Client: My target is a SinI family restriction endonuclease from Pseudomonadota, possibly just one domain of it: MYDSKFNTLLQFLQDNPDRLSSRSKKLHLNSVEGVDALHECYLKARDQKLVLSKPTTIPDEAVSVILQQCCNFSNIQTEKIKVEHQLSMSAENLVGALLERYIAQVLEPHEWVWCAGDFIRAIDFIKYNKTKQLWEAVQVKNRDNTENSSSSAIRHGTTIEKWFRTYSKPSQRRASNTNWENFPEQEFRDQLSEEGFLTFIRNYLSS

My starting design is a 77-residue minibinder: SKREELEAILSSIQSGFMKTQSNPSLTDDQKVDKVEDLRDQTQTTMNANDDNEDDEIMYQYKSAWVFYDVIIRHLQQ

Predicted structure:
């Protein structure tokens, strides 16, 4: 017997079978084995303590030579660039994962479900709207260079809103480079903020 | 295929970077402007493909974006 949040994700996939990730397509949702496999991914993602991952690439001396000869960087700059790139990649991955957990903390008490487990394609949060008889969905991104979120076409009664936290370029029309005031679900805009997210990160990583 | 299309776009952006960095006639400020445009092209392509499940190519795009961001900071020193 599965918990209600996981059962909600299963119901969403039954209503939106094209949203099963391609990595999971060989699993049969009408079999115990297939559903158990998805449940394992779901639990693992919910139980995972995020840490700054170790770089997966190994510094390569040949890369250093290429940067020095082709790009006119000094040896010292080249080594700094390599280290900074590795650390920034790790931090970017961690920020995106923490963003989902921050938003989940606010949304899940209110009937929204975090699509934990990476088996639902390109959607991070869902809720069934009984009045409209459709699924509402949100895709969260850390960065974008457009100024508007958009809905995709309804498929099997699902409306998808895309939202991003930060703009890739500054604009003189904005007081900050963040986008929390445009979070798709208006009722949560008072509970979601850049300051709140940064505080969440600090508390998360110090525990 | 979509993968080949994305690889061609990324290759074009990478060629633009190498031409920028190897051009002795450009100042560091001019290089920053050009690399900022390449970073923006990389971002725009990622946003247009935000439902792409090919983790390998999408990781290459993220890696490229971060690399150009780091390069810009070093050119501005």
């Amino acid at each position: 017997m599965y918990d209600s949040k996981f059962n909600t994700l299963l119901q969403f996939l039954q209503d939106n079978p094209d949203r099963l990730s391609s990595r999971s397509k060989k699993l049969h949702l009408n079999s115990v084995e297939g559903v158990d496999a998805l449940h394992e991914c779901y639990l693992k993602a919910r139980d995972q303590k995020l840490v700054l991952s170790k770089p997966t690439t190994i510094p390569d001396e040949a890369v250093s030579v290429i940067l020095q000869q082709c790009c006119n960087f000094s040896n010292i700059q080249t080594e700094k660039i390599k280290v900074e790139h590795q650390l920034s990649m790790s931090a970017e991955n961690l920020v995106g994962a923490l963003l989902e957990r921050y938003i989940a903390q606010v949304l899940e008490p209110h009937e929204w479900v975090w699509c934990a487990g990476d088996f639902i394609r390109a959607i991070d949060f869902i809720k069934y709207n009984k009045t409209k008889q459709l699924w509402e969905a949100v895709q969260v991104k850390n960065r974008d260079n457009t100024e508007n979120s958009s809905s995709s076409a309804i498929r099997h009664g699902t409306t998808i809103e895309k939202w991003f936290r930060t703009y890739s370029k500054p604009s003189q029309r904005r007081a900050s480079n963040t986008n929390w005031e445009n979070f798709p679900e208006q009722e949560f805009r008072d509970q979601l903020s850049e300051e709140g997210f940064l505080t969440f990160i600090r508390n998360y990583l110090s525990s | 295929s979509k993968r080949e299309e994305l690889e061609a776009i990324l290759s074009s952006i990478q060629s633009g970077f190498m031409k920028t960095q190897s051009n002795p006639s450009l100042t560091d400020d001019q290089k920053v402007d050009k690399v900022e445009d390449l970073r923006d092209q990389t971002q725009t392509t990622m946003n247009a493909n935000d439902d792409n499940e090919d983790d390998e190519i999408m990781y290459q795009y993220k890696s490229a974006w971060v690399f150009y961001d780091v390069i810009i900071r070093h050119l501005q020193q």

What does the site look like?

Consultant: The binder's first and third helices meet a largely nonpolar surface that includes the target's C71, F73, I81 and M89. Its second helix runs past target residues R143 to N145, and an acidic binder loop faces the target's R121, K141 and K162. All structures and binding effects here are computed, not measured. Each candidate is compared with the template, meaning the best design so far.

Client: Were the binder to carry I71Y/H74W, how would it fare?

Consultant: Likely far worse. Binder Y71 keeps the target's F73 but loses I81, as does neighboring binder V70. W74 still hydrogen-bonds to the target's E84. Two larger rings may crowd this patch, though neither replacement can be blamed alone.

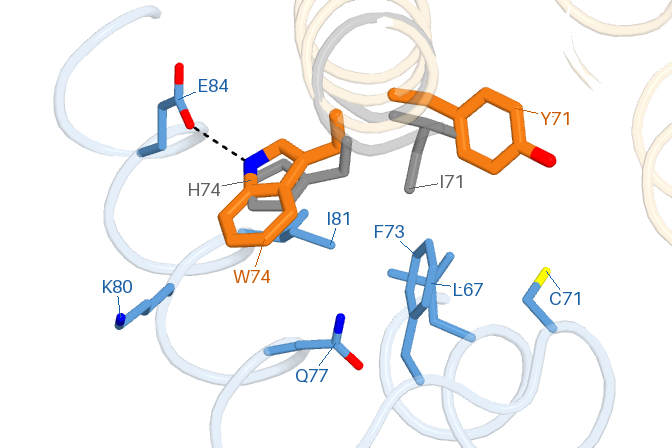
I71Y/H74W near the target's F73, I81 and E84, with old side chains gray, new ones orange and target residues blue. In every panel, a dashed line is a polar contact in that particular model; some don't hold up in repeat predictions, and the text doesn't count them.

Client: With N47E, would it hold the target more firmly?

Consultant: No, less firmly, by prediction. Binder N47 hydrogen-bonds to the target's D144 and N145. Glutamate reaches the N145 backbone but brings a negative charge close to D144, and repulsion is the likely cost.

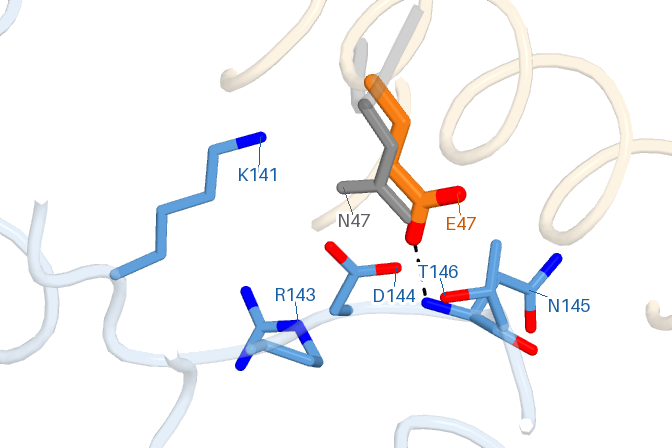
N47E beside the target's D144 and N145.

Client: How do you rate D50M/D55N/Y59D for affinity?

Consultant: Negative, most likely. Binder D50 gives up salt bridges to the target's K141 and K162, D55 its bridge to R23, and Y59 most of its contact with M89. Methionine rests against the target's Q139 and K141, but apparently cannot offset the combined losses.

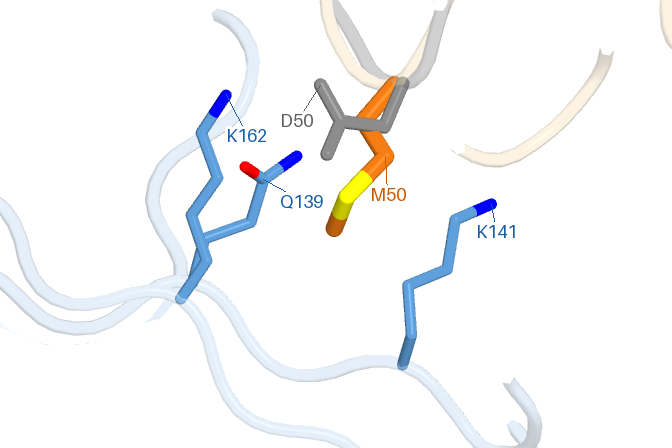
D50M with the target's Q139, K141 and K162.

Client: Does Q21M/H74T outperform the template?

Consultant: No, predicted performance is on par. Binder M21 adds the target's F73 to an existing contact with C71. T74 loses histidine's hydrogen bond to the target's E84 but lies against F73, Q77 and I81. Gains and losses may cancel.

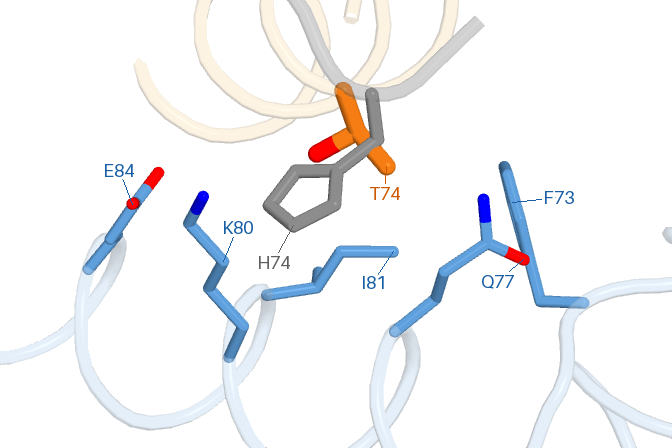
H74T among the target's F73, Q77, I81 and E84.

Client: How would a candidate with S22V/D55E fare?

Consultant: Likely level with the template. Binder V22 sits against the target's C70, which serine only grazes, and E55 preserves the salt bridge to the target's R23. Either acid seems able to reach that arginine.

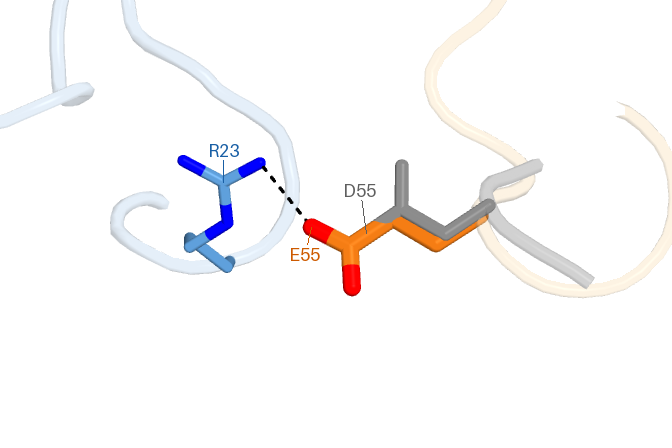
D55E beside the target's R23.

Client: Would D50S/D51E/S63D tighten the hold?

Consultant: No, the expected hold is about the same. Binder S50 gives up both lysine salt bridges, while the longer E51 pairs with the target's R19 and R155 as well as R121, a plausibly even trade. D63 keeps serine's hydrogen bonds to the target's H85.

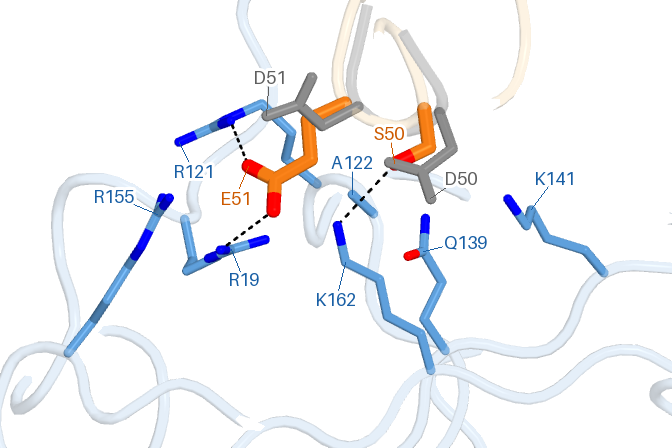
D50S/D51E near the target's R19, R121, K141, R155 and K162.

Client: What is your rating for D50G/E53Y/K62R?

Consultant: Probably negative. Neither G50 nor Y53 of the binder makes a lasting contact. Gone are D50's salt bridges and E53's links to the target's S21, S22, R23 and R121. Binder R62 keeps a hydrogen bond to the target's N93 but leaves M89. Removing two acids from a basic surface may account for the decline.

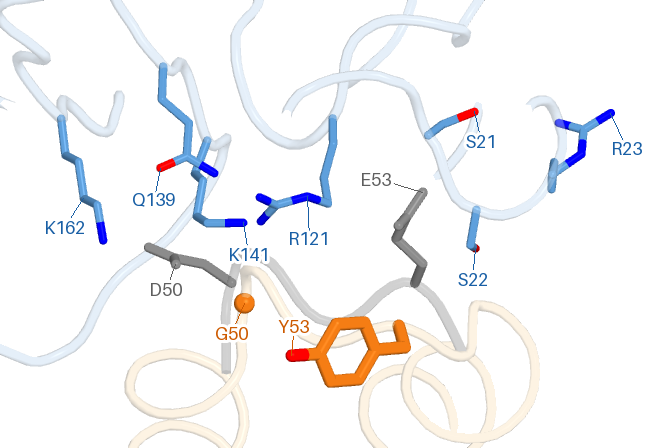
D50G/E53Y with the target's S21, S22, R121, K141 and K162.

Client: Is it fair to say Q43N beats the template?

Consultant: No, they are predicted to be on par. Binder Q43 lies against the target's R143, N145 and S168, whereas the shorter asparagine only brushes that loop. Binder N47 gains a hydrogen bond to the R143 backbone, perhaps compensating.

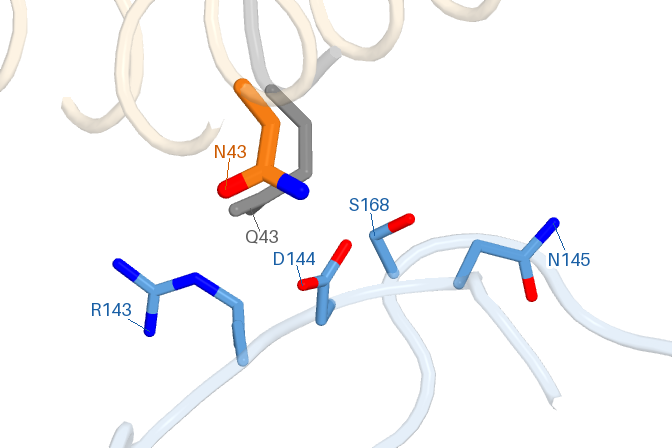
Q43N beside the target's R143, N145 and S168.

Client: Suppose the binder carries Q21M/F67L. How does it compare?

Consultant: Likely better, so this becomes the template. Binder M21 covers the target's C70 as well as C71. At binder position 67, phenylalanine touches the target's L67, I81 and H85, while leucine touches V63. The smaller side chain may let the helices settle differently, but the pair shares the credit, since neither replacement appears alone.

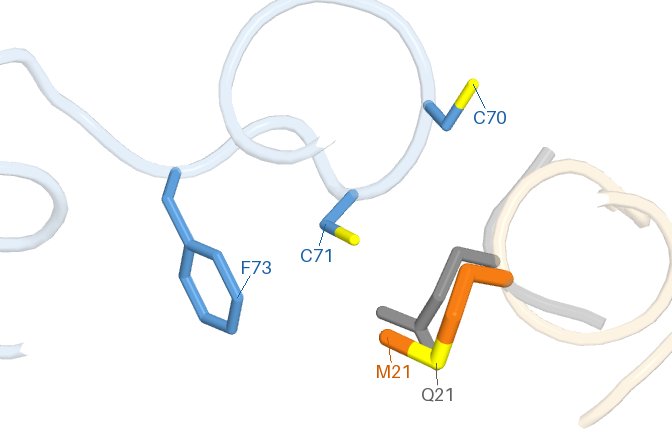
Q21M with the target's C70, C71 and F73.

Client: Would adding V66H make the hold firmer?

Consultant: Yes, firmer in the prediction, and it joins the template. Binder V66 offers only a nonpolar surface to the target's H85, S88 and M89. Histidine stays against S88 and M89 and adds hydrogen bonds to S88 and E92. A ring that both packs and hydrogen-bonds appears well suited to this mixed surface.

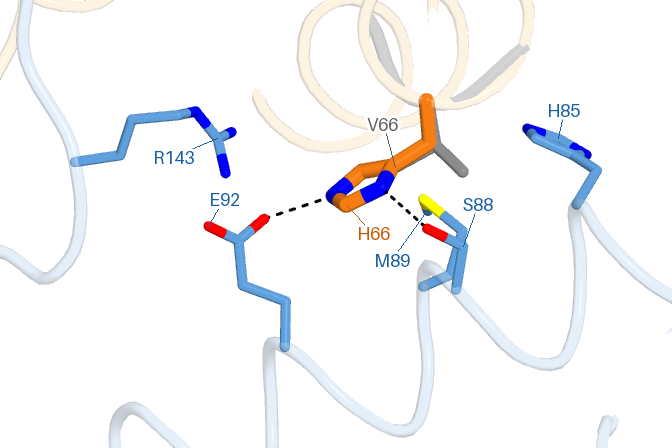
V66H among the target's H85, S88, M89 and E92.

Client: How does D50S/D51E/S63D rate on this template?

Consultant: Positive, most likely, and all three carry forward. Binder S50 now hydrogen-bonds to the target's K162, E51 bridges R19 and R121, and D63 retains H85. Farther off, binder F17 and M18 gain contact with the target's V63. The same replacements are neutral on the starting design, so their value seems to depend on the rest of the binder.

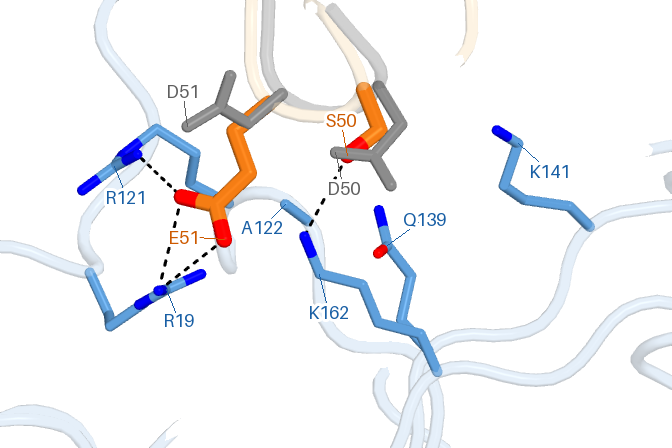
D50S/D51E near the target's R19, R121 and K162.

Client: Does Y59I improve on the template?

Consultant: No, it is expected to perform about equally. Binder Y59 hydrogen-bonds to the target's T56 and T57 and rests on M89, all of which isoleucine hardly reaches. Binder D63 picks up a hydrogen bond to T57, which may cushion the loss.

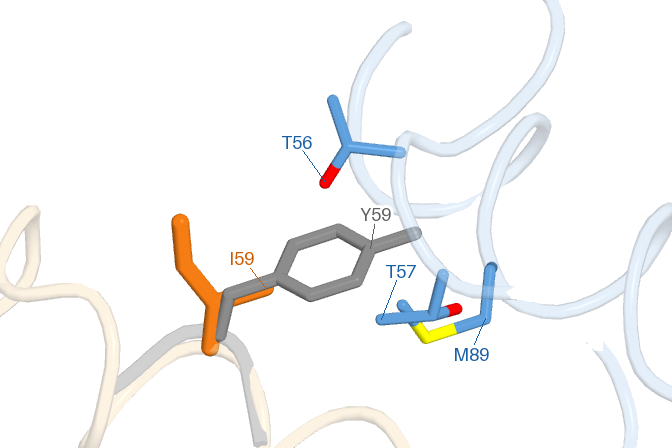
Y59I with the target's T56, T57 and M89.

Client: How would N47E fare on the present template?

Consultant: Likely far worse. Again the binder trades a hydrogen bond to the target's D144 for a like charge beside it. Two declines on different templates suggest that an acid is unwelcome here.

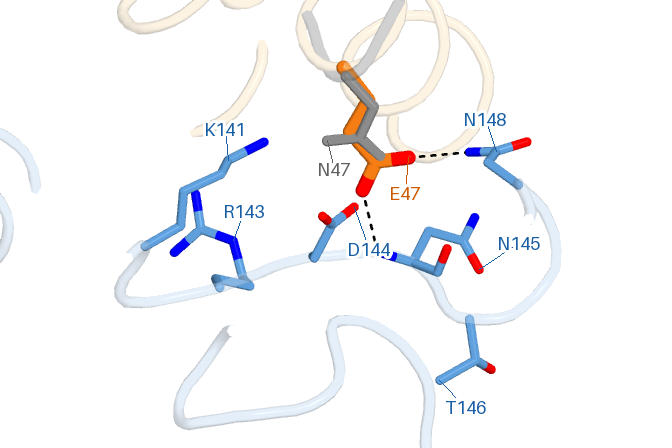
N47E next to the target's D144 and N145.

Client: Would S50D/E51D/H66N give a firmer hold?

Consultant: No, a much weaker one is predicted. Binder D50 regains the target's K141 and K162 as salt-bridge partners, but D51 loses R19. N66 hydrogen-bonds to the target's E92 but no longer to S88. The loop reversal and the loss of histidine could both contribute.

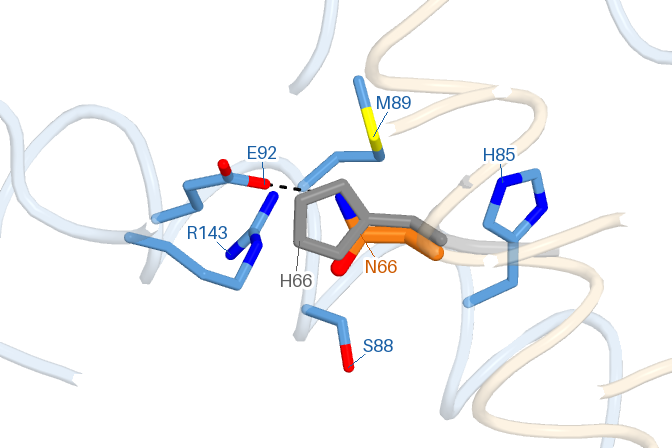
H66N near the target's S88, M89 and E92.

Client: How do you rate R39H/W65Q/H74V?

Consultant: Strongly negative, most likely. Binder H39 gains a hydrogen bond to the target's R143, but Q65 loses tryptophan's packing on R143 and S168 and its hydrogen bond to S168. V74 cannot form histidine's hydrogen bonds to the target's Q77 and E84. Threonine at 74 is tolerated alongside Q21M, so I would not blame that position alone.

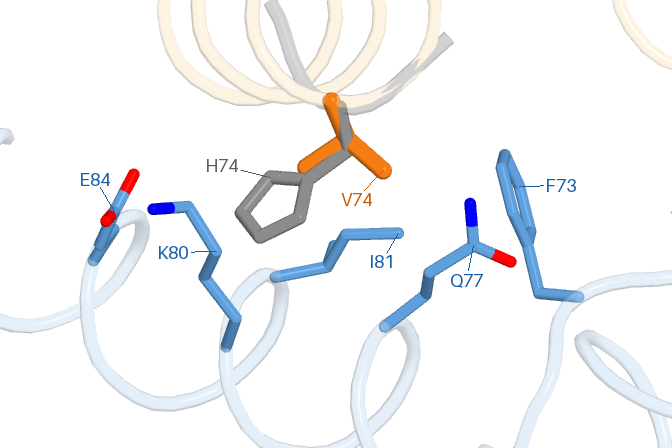
H74V among the target's F73, Q77, I81 and E84.

Client: Which design comes out best?

Consultant: The one carrying Q21M/D50S/D51E/S63D/V66H/F67L. It is predicted to bind far better than the start, with a confidently modelled interface: SKREELEAILSSIQSGFMKTMSNPSLTDDQKVDKVEDLRDQTQTTMNANSENEDDEIMYQYKDAWHLYDVIIRHLQQ

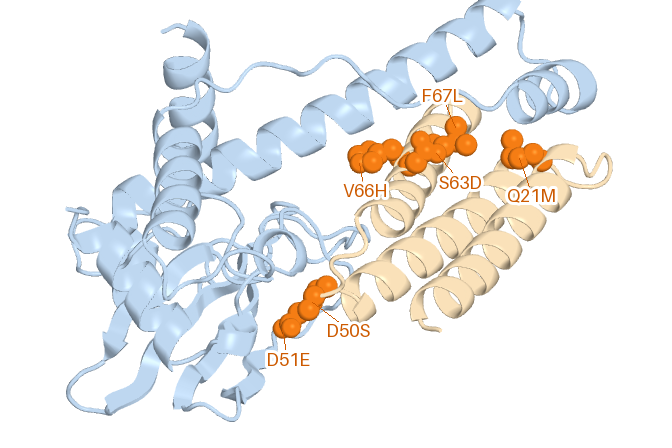
The final complex, with the target pale blue, the binder pale orange and side chains that differ from the start as orange spheres.

Client: So what does this target want from a binder?

Consultant: The predictions favor nonpolar side chains at binder positions 17, 18 and 21, over the target's A62, V63, I66 and C71, with moderately sized ones at 67, 70 and 71. Histidine at binder 66, bonding to the target's S88 and E92, is the one gain traceable to a single replacement.

The target's R19, R121 and R23 suit acids at binder 51, 53 and 55, while serine serves at 50 in the company of E51 and D63. Binder 47 does best as a neutral amide facing the target's D144 and N145. Binder W65 and H74 look worth keeping, on less direct evidence, and positions 43 and 59 show some tolerance.

The predictions argue against glutamate at binder 47, enlarging 71 and 74 together, and stripping several acids from the stretch between 50 and 55.